Editing a minibinder against a Melghirimyces UPF0342 protein

The target is the UPF0342 protein SAMN06264849_10187 from Melghirimyces: MSEENVYDKAHELARTIRSSEEWKALAKTWEDVDKNPEHRRYIEQFRELSMELQALQMQGKDPSQEKGEEWNRLLQKIQSDSTLSKYLESERRFGQLMADINRIVSGPVEELYKNSRGK

The starting design is an 82-residue minibinder with three helices: SEEERRRREAREAMNRLVDEMLDYARRIRREAGAESLEGSVLVMLAMQMFQQLHRILQELVKDGEFDLAMRIIREASEILNQ

Computed backbone of the complex, before any changes:
Amino acid sequence: MSEENVYDKAHELARTIRSSEEWKALAKTWEDVDKNPEHRRYIEQFRELSMELQALQMQGKDPSQEKGEEWNRLLQKIQSDSTLSKYLESERRFGQLMADINRIVSGPVEELYKNSRGK
Amino acid sequence: SEEERRRREAREAMNRLVDEMLDYARRIRREAGAESLEGSVLVMLAMQMFQQLHRILQELVKDGEFDLAMRIIREASEILNQ
């Protein structure tokens, strides 16, 4: 009864995320991206290439010259287009918020692992 | 021995955590897409999970847990390259 309820706290967190400036900026800038199929295509390319590069990083591999050039061309396009750059900046900000939340939530699990290994 | 038991239990707990993270990443990756805000957010969440898996991978290598580390490399790379 007087104990905190994890579900209640999770719902409170979800509501706070929904009202955050980061969420609002993400939704607003996405509306601009969504109006133009070409813009949506560039976002998709950014996401696919990002995942491919992350996979290489996990394997300890460098990207090929062709992939590096593809990445550079995509970044140049994004930087030259205000709709794309505004969306990706808002995504970076929202992503940072989510990363901070995840780090906080994951802390107890990481402590459990370290305690059982080290002391 | 007690030390061996503690070490085995820690390994089993880490295996379960990695299983859950990979299952979550798989579900997100299947539903992810850039043509909607929801799809874009799902990709972002998956990428954060892979970054966390990468940090876990690095710690496992330091601890000499190479079987689990190689499993993370293999399975995460498969999900990312779909």

The site is helical, and binder helix 2 covers much of it. Binder L37 lies against target L26, A27 and W30, binder V43 and M47 meet target M51, and binder M44, L45 and Q48 follow the target from E91 to A99. Binder helix 1 reaches target V109 and Y113, while helix 3 meets target A55 and Q59. All structures and outcomes here are computed, and none is measured.

Does A10N/M44N give the target a stronger partner than the starting design? No, it predicts a weaker one, so the start remains the working design. Binder A10 in helix 1 loses its contact with target S116. In helix 2, asparagine only grazes target E91, F94 and G95, which M44 covers. It is probably too short and polar for that patch, though either edit could contribute.

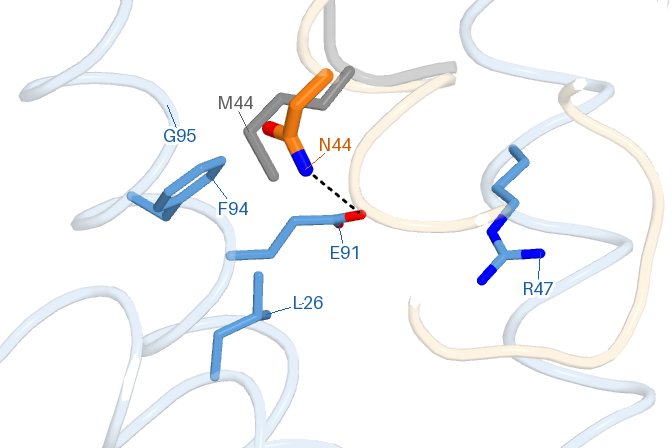
M44N beside target E91, F94 and G95, with the old side chain gray, the new one orange and target residues blue. Only one of the repeated predictions is pictured each time, with dashes for its possible hydrogen bonds; the text goes by what most predictions agree on, which may be fewer bonds.

What is the expected affinity change for Q48F/L80Q? An increase, and this becomes the working design. Binder position 48 gives up a hydrogen bond to the backbone of target G95 and lays its new ring against target A99 and N102. In helix 3, position 80 lets go of target M51, Q54 and A55. The binder shifts, with helix 1 leaving target V109 and Y113 and meeting A55 and Q59. The gain may come from this new seating.

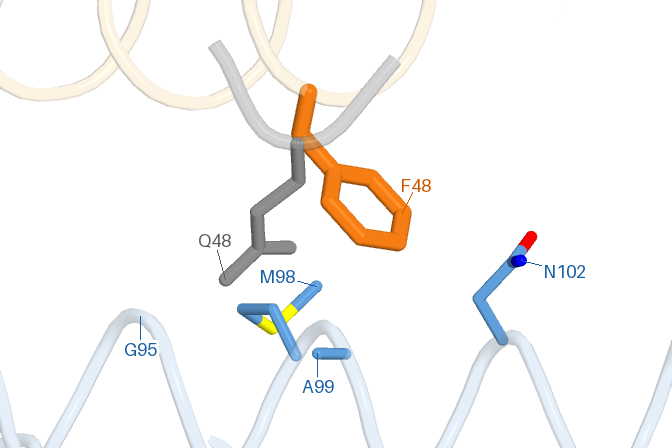
Q48F near target G95, A99 and N102.

With E35R/L37I/F50I, would the binder hold on more firmly? No, far less firmly in the prediction. Binder loop residue E35 forms a salt bridge with target R40, whereas arginine puts like charges together, a plausible cost. In helix 2, I37 keeps target L26 and W30 but trades Y87 for A27, and I50 gains contact with target M58. Binder R26 also loses its salt bridge to target E52.

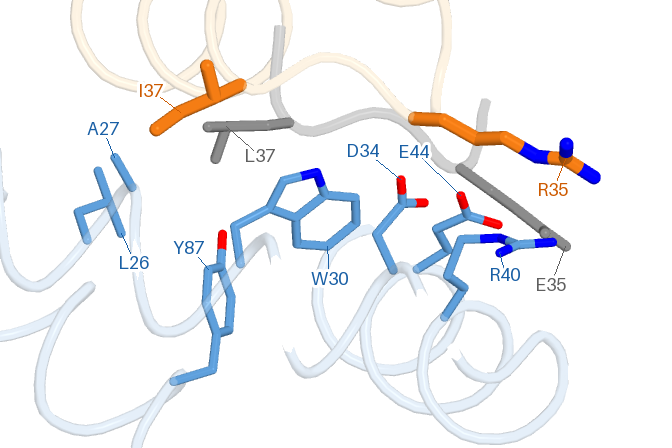
E35R and L37I with target L26, W30, R40, E44 and Y87.

Would Q51N/L60P be a step backward? Yes, predicted binding worsens greatly. Shortening binder Q51 removes its hydrogen bond to target Q54. Binder position 60 hardly meets the target before or after, but proline lacks the backbone hydrogen that a helix uses for bonding and may distort helix 2.

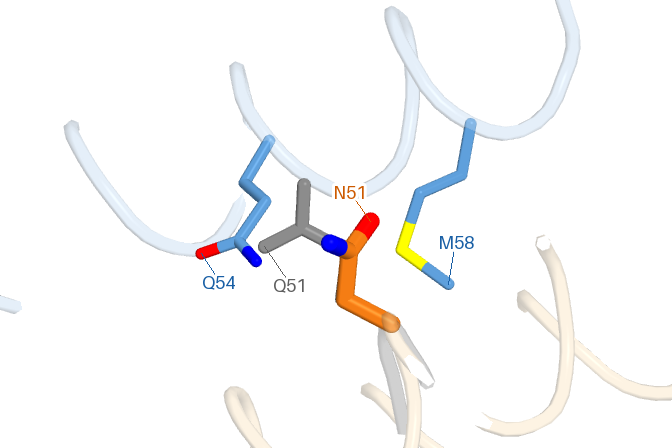
Q51N beside target Q54 and M58.

Does V18T/M21A make a stronger partner? No, an equivalent one is predicted, and the edits are not kept. In helix 1, T18 retains target A55 and Q59 but loses M58, and A21 drops a faint contact with that same methionine. These contacts seem dispensable here.

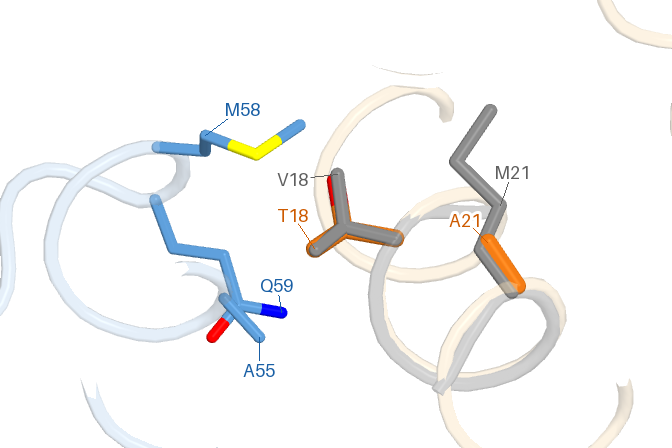
V18T and M21A facing target A55, M58 and Q59.

How is affinity expected to change with S40N/F48Q? It increases, and both edits enter the working design. Binder N40 in helix 2 brushes target W30 and I43 as well as the R47, Y87 and E91 that serine skims. The restored binder Q48 exchanges packing on target A99 and N102 for its hydrogen bond to the G95 backbone. That bond may help, but neither edit is tested alone.

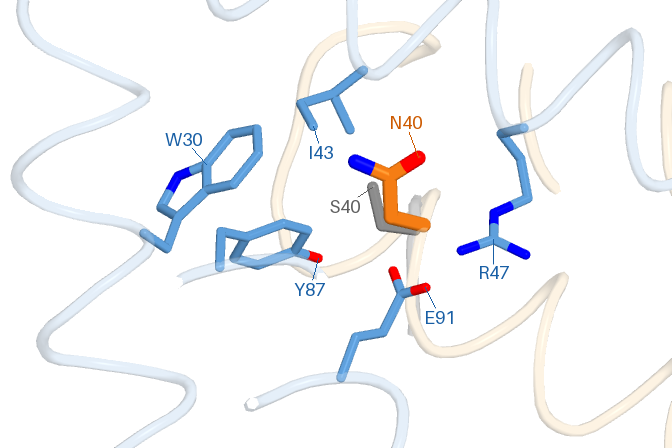
S40N among target W30, I43, R47, Y87 and E91.

Would the binder grip more firmly with R26I/Q48F? No, its modelled grip is weaker. Binder R26 in helix 1 loses salt bridges to target E48 and E52, leaving an isoleucine that just reaches target M51. Binder F48 forfeits the bond to target G95 and only skims N102. Polar partnerships appear to be traded for little packing.

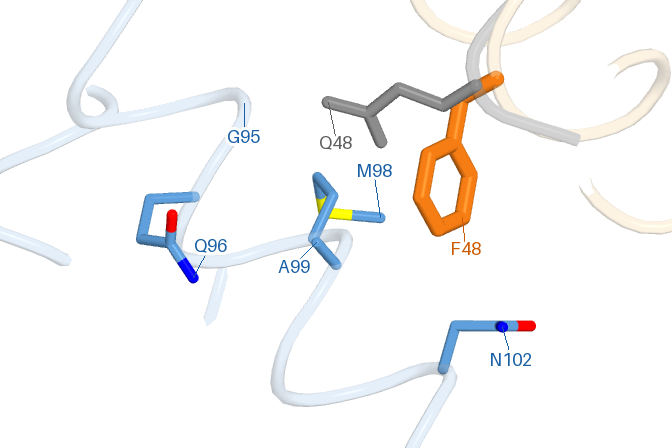
Q48F alongside target G95, M98, A99 and N102.

Is R11H/D19E a step backward? No, the prediction is more like standing still. In binder helix 1, position 11 has no lasting target contact either way, and glutamate at 19 keeps aspartate's hydrogen bond to target Q59. The working design stays as it is.

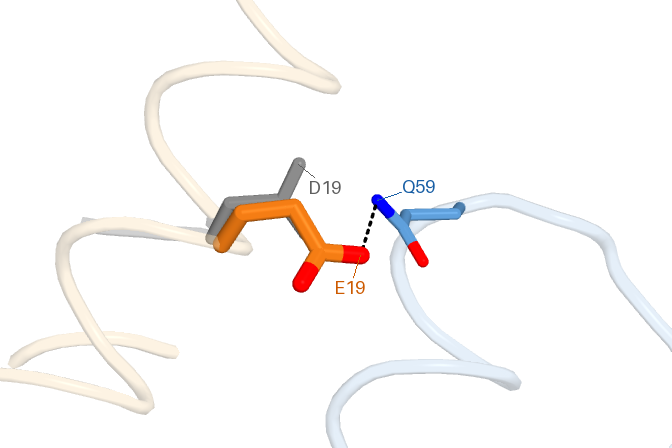
D19E next to target Q59.

Could R29Q/A34Q give the target a stronger partner? No, a far weaker one is predicted. Binder R29 in helix 1 forms a salt bridge with target E48 and a hydrogen bond to the E44 backbone, and neutral glutamine keeps neither. Loop position 34 loses a marginal contact with target E44. The binder shifts, and its N15 leaves target Q59, suggesting that the positive charge helps hold helix 1 in place.

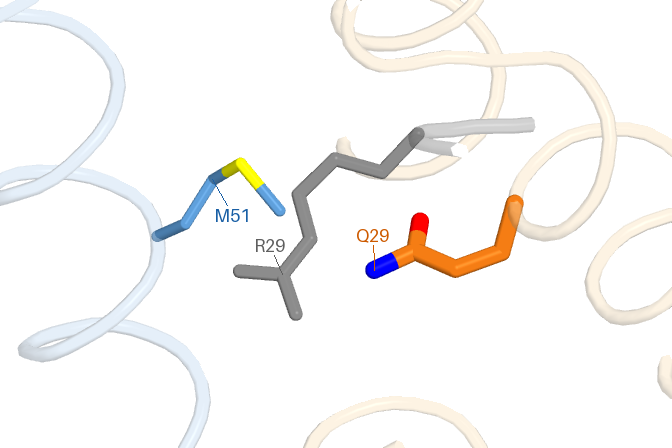
R29Q near target M51, with the old binder laid onto the new pose.

What affinity change is expected from N15E/V43I? A decrease. Binder N15 in helix 1 rests against target Q59 with a backbone hydrogen bond, and glutamate loses both interactions. Binder I43 touches target R47 and M51 just as valine does. The contacts point toward position 15, though the extra bulk at 43 cannot be cleared.

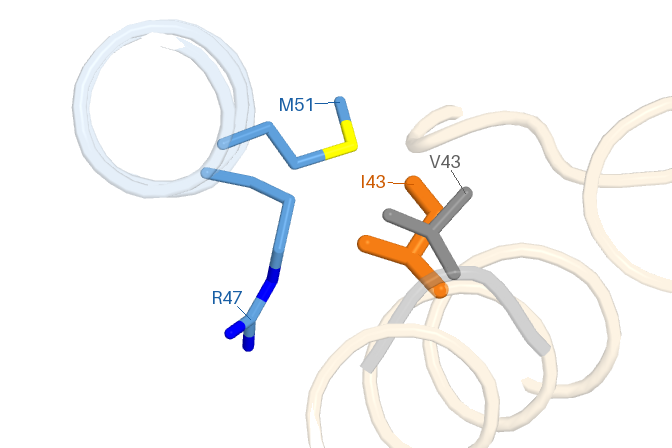
V43I against target R47 and M51.

If it carried R26I/L37D, would the binder hold more firmly? No, far less firmly, as computed. The salt bridges from binder R26 to target E48 and E52 vanish again, and binder D37 keeps target W30 but loses L26 and Y87. Placing a short, charged side chain against this hydrophobic patch is probably costly, because it must shed water.

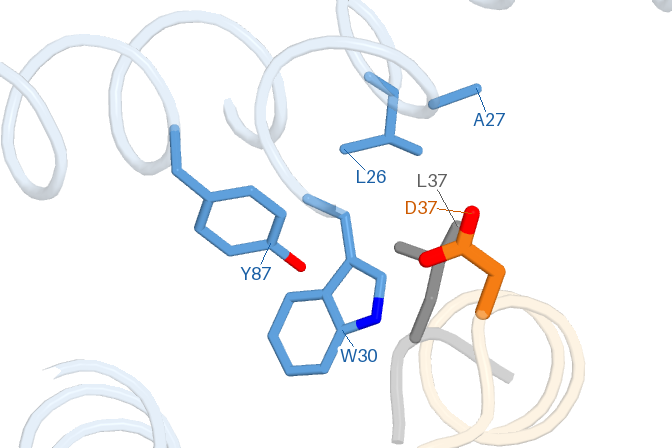
L37D by target L26, W30 and Y87.

Would R11E/S36T set the binder back? No, predicted binding stays about level, and neither edit is kept. Binder position 11 remains off the interface with its charge reversed, and threonine at loop position 36 brushes target W30 as lightly as serine does.

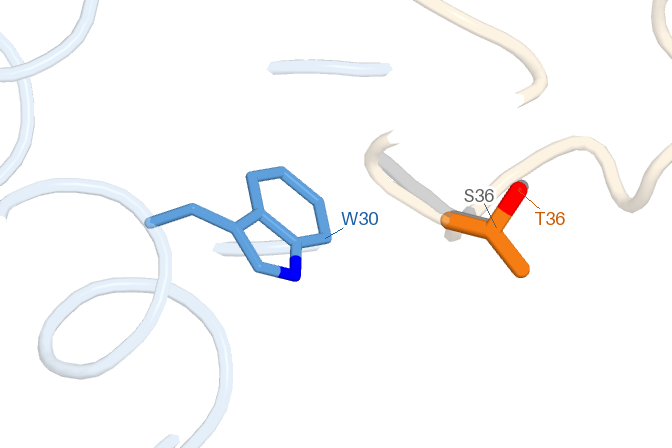
S36T beside target W30.

Does V18A/A25M/M47Q offer the target a stronger partner? Yes, a stronger one is predicted, and it becomes the working design. In helix 2, Q47 preserves methionine's packing against target M51 and Q54 while adding hydrogen bonds to target R47, S50 and Q54. Glutamine has similar reach, and its amide seems well suited to these polar neighbours. In helix 1, M25 settles against target M51, which alanine scarcely reaches, and A18 keeps target M58 and Q59 but loses A55. The edits share the credit.

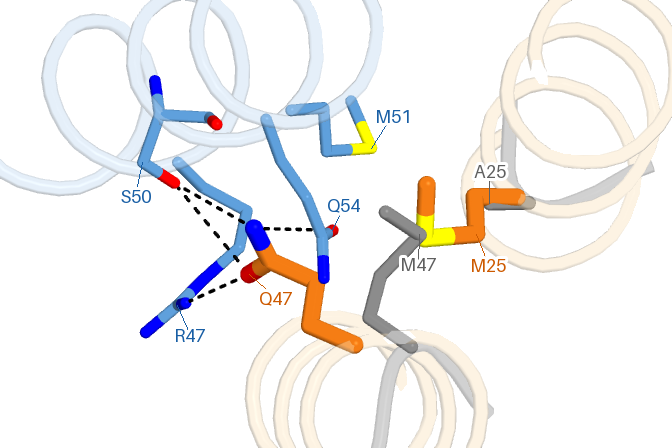
M47Q and A25M with target R47, S50, M51 and Q54.

What is the expected affinity change for A18S/R26Q/R29K? None to speak of, so the working design stands. Binder S18 hydrogen-bonds to target Q59. Binder Q26 replaces arginine's salt bridges with a hydrogen bond to target E48, while binder K29 pairs with target E44 and E48. Retaining a positive charge and polar contacts at this acidic patch may explain the tolerance.

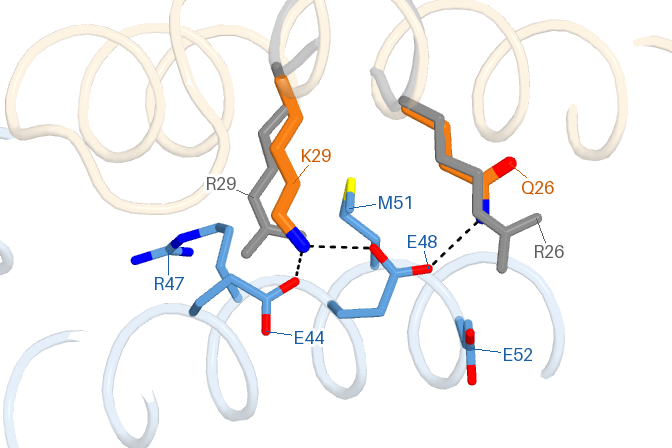
R29K and R26Q facing target E44, E48 and E52.

Would V43Q/M44Q tighten the binder's hold? No, the predicted hold is far looser. In the working design, V43 lies against target R47 and M51, and M44 against target R47, E91 and G95. The variant cannot be placed reliably, so its contacts are unknown, but making both side chains polar plausibly removes hydrophobic support from the middle of the interface.

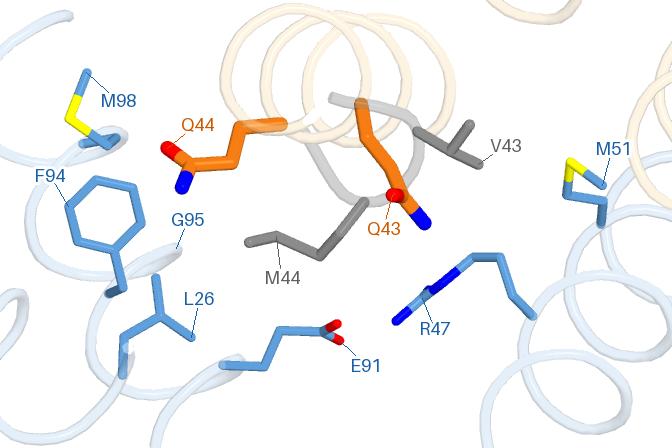
M44Q and V43Q near target R47, M51, E91 and G95, with the variant laid onto the earlier design's pose.

Would A18D/R26H/V41P be a step backward? Yes, a large one for predicted binding. The edits alter binder A18 beside target M58 and Q59, binder R26 opposite target E48 and E52, and binder V41 against target L26 and F94. No trustworthy bound arrangement emerges. Proline in helix 2 is a likely culprit, though the new acid or the missing arginine could also matter.

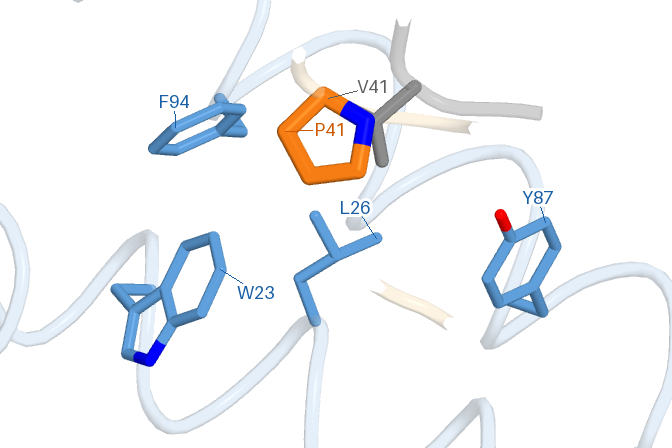
V41P with target W23, L26, Y87 and F94.

Is N15D/Q47F a stronger partner for the target? No, it is computed to be much weaker. Binder D15 keeps asparagine's contacts with target Q59. Binder F47 lies against target S50, M51 and Q54, but its ring cannot make glutamine's side-chain hydrogen bonds, and nearby binder Q51 loses its bonds to target Q54 and Q57. Disruption of this network is the likelier cause.

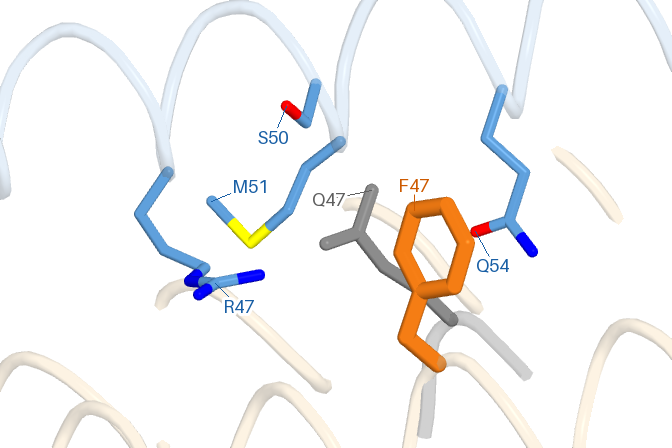
Q47F among target R47, S50, M51 and Q54.

Which way is affinity expected to move with Q47R/Q48N? Down. Arginine at binder position 47 retains only target Q54, losing the hydrogen bonds to target S50 and R47, whose positive charge may repel it. Binder N48 appears too short to preserve the bond to the backbone of target G95.

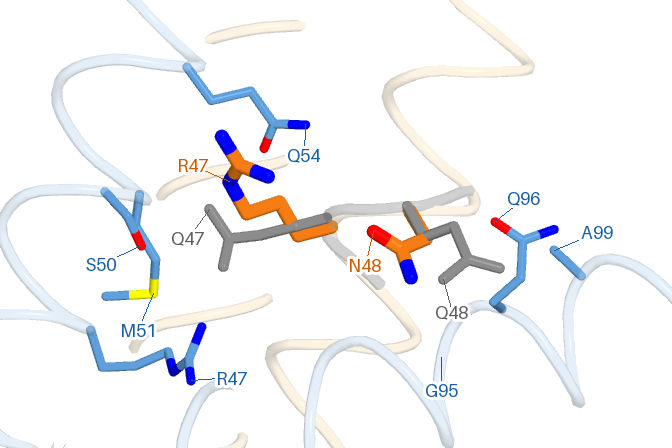
Q47R and Q48N with target R47, S50, Q54 and G95.

With L22I/A34D, would the binder hold on more firmly? No, about as firmly as before in the prediction, and the edits are left out. In helix 1, I22 keeps target M51 and swaps A55 for E52. Binder loop residue D34 brings a like charge near target E44, perhaps offset by a new salt bridge from binder R29 to that glutamate.

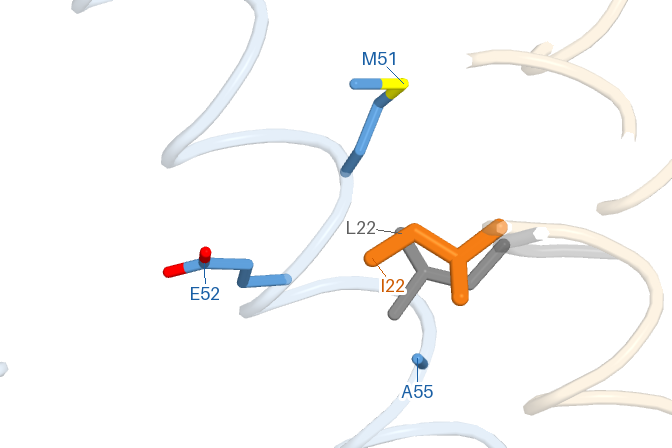
L22I beside target M51, E52 and A55.

The best design overall carries V18A/A25M/S40N/M47Q/L80Q, with Q48 restored, and is predicted to bind far better than the start, through a confidently modelled interface. Its sequence is: SEEERRRREAREAMNRLADEMLDYMRRIRREAGAESLEGNVLVMLAQQMFQQLHRILQELVKDGEFDLAMRIIREASEIQNQ

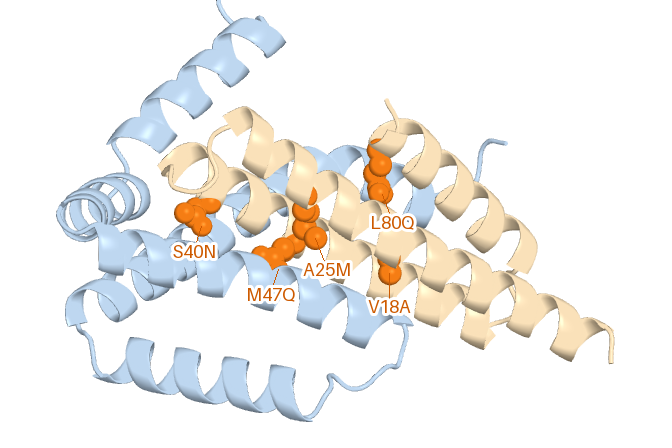
The whole final complex, with the target pale blue, the binder pale orange and side chains that differ from the start as orange spheres.

The predictions favor a binder whose helix 2 offers a hydrophobic stretch followed by a polar one. Binder L37, V41, V43, M44 and L45 cover the surface around target L26, W30, M51, Y87, F94, G95 and M98. Glutamines at binder positions 47, 48 and 51 then supply hydrogen bonds to target R47, S50, Q54, Q57 and the G95 backbone.

On helix 1, they favor nonpolar side chains at 22 and 25 against target M51, N15 beside target Q59, and arginine or lysine at 29 facing target E44 and E48. Binder position 26 accommodates arginine or glutamine, and 18 accepts several small residues. In the binder loop, an acidic residue at 35 complements target R40.

Because every variant combines edits, these preferences are inferences. The predictions argue against proline in helix 2, a charge at binder position 37, polar replacements at 43 and 44, an aromatic or positive residue at 47, shorter amides at 48 and 51, isoleucine at 26, and removing or reversing the charges at 29 and 35.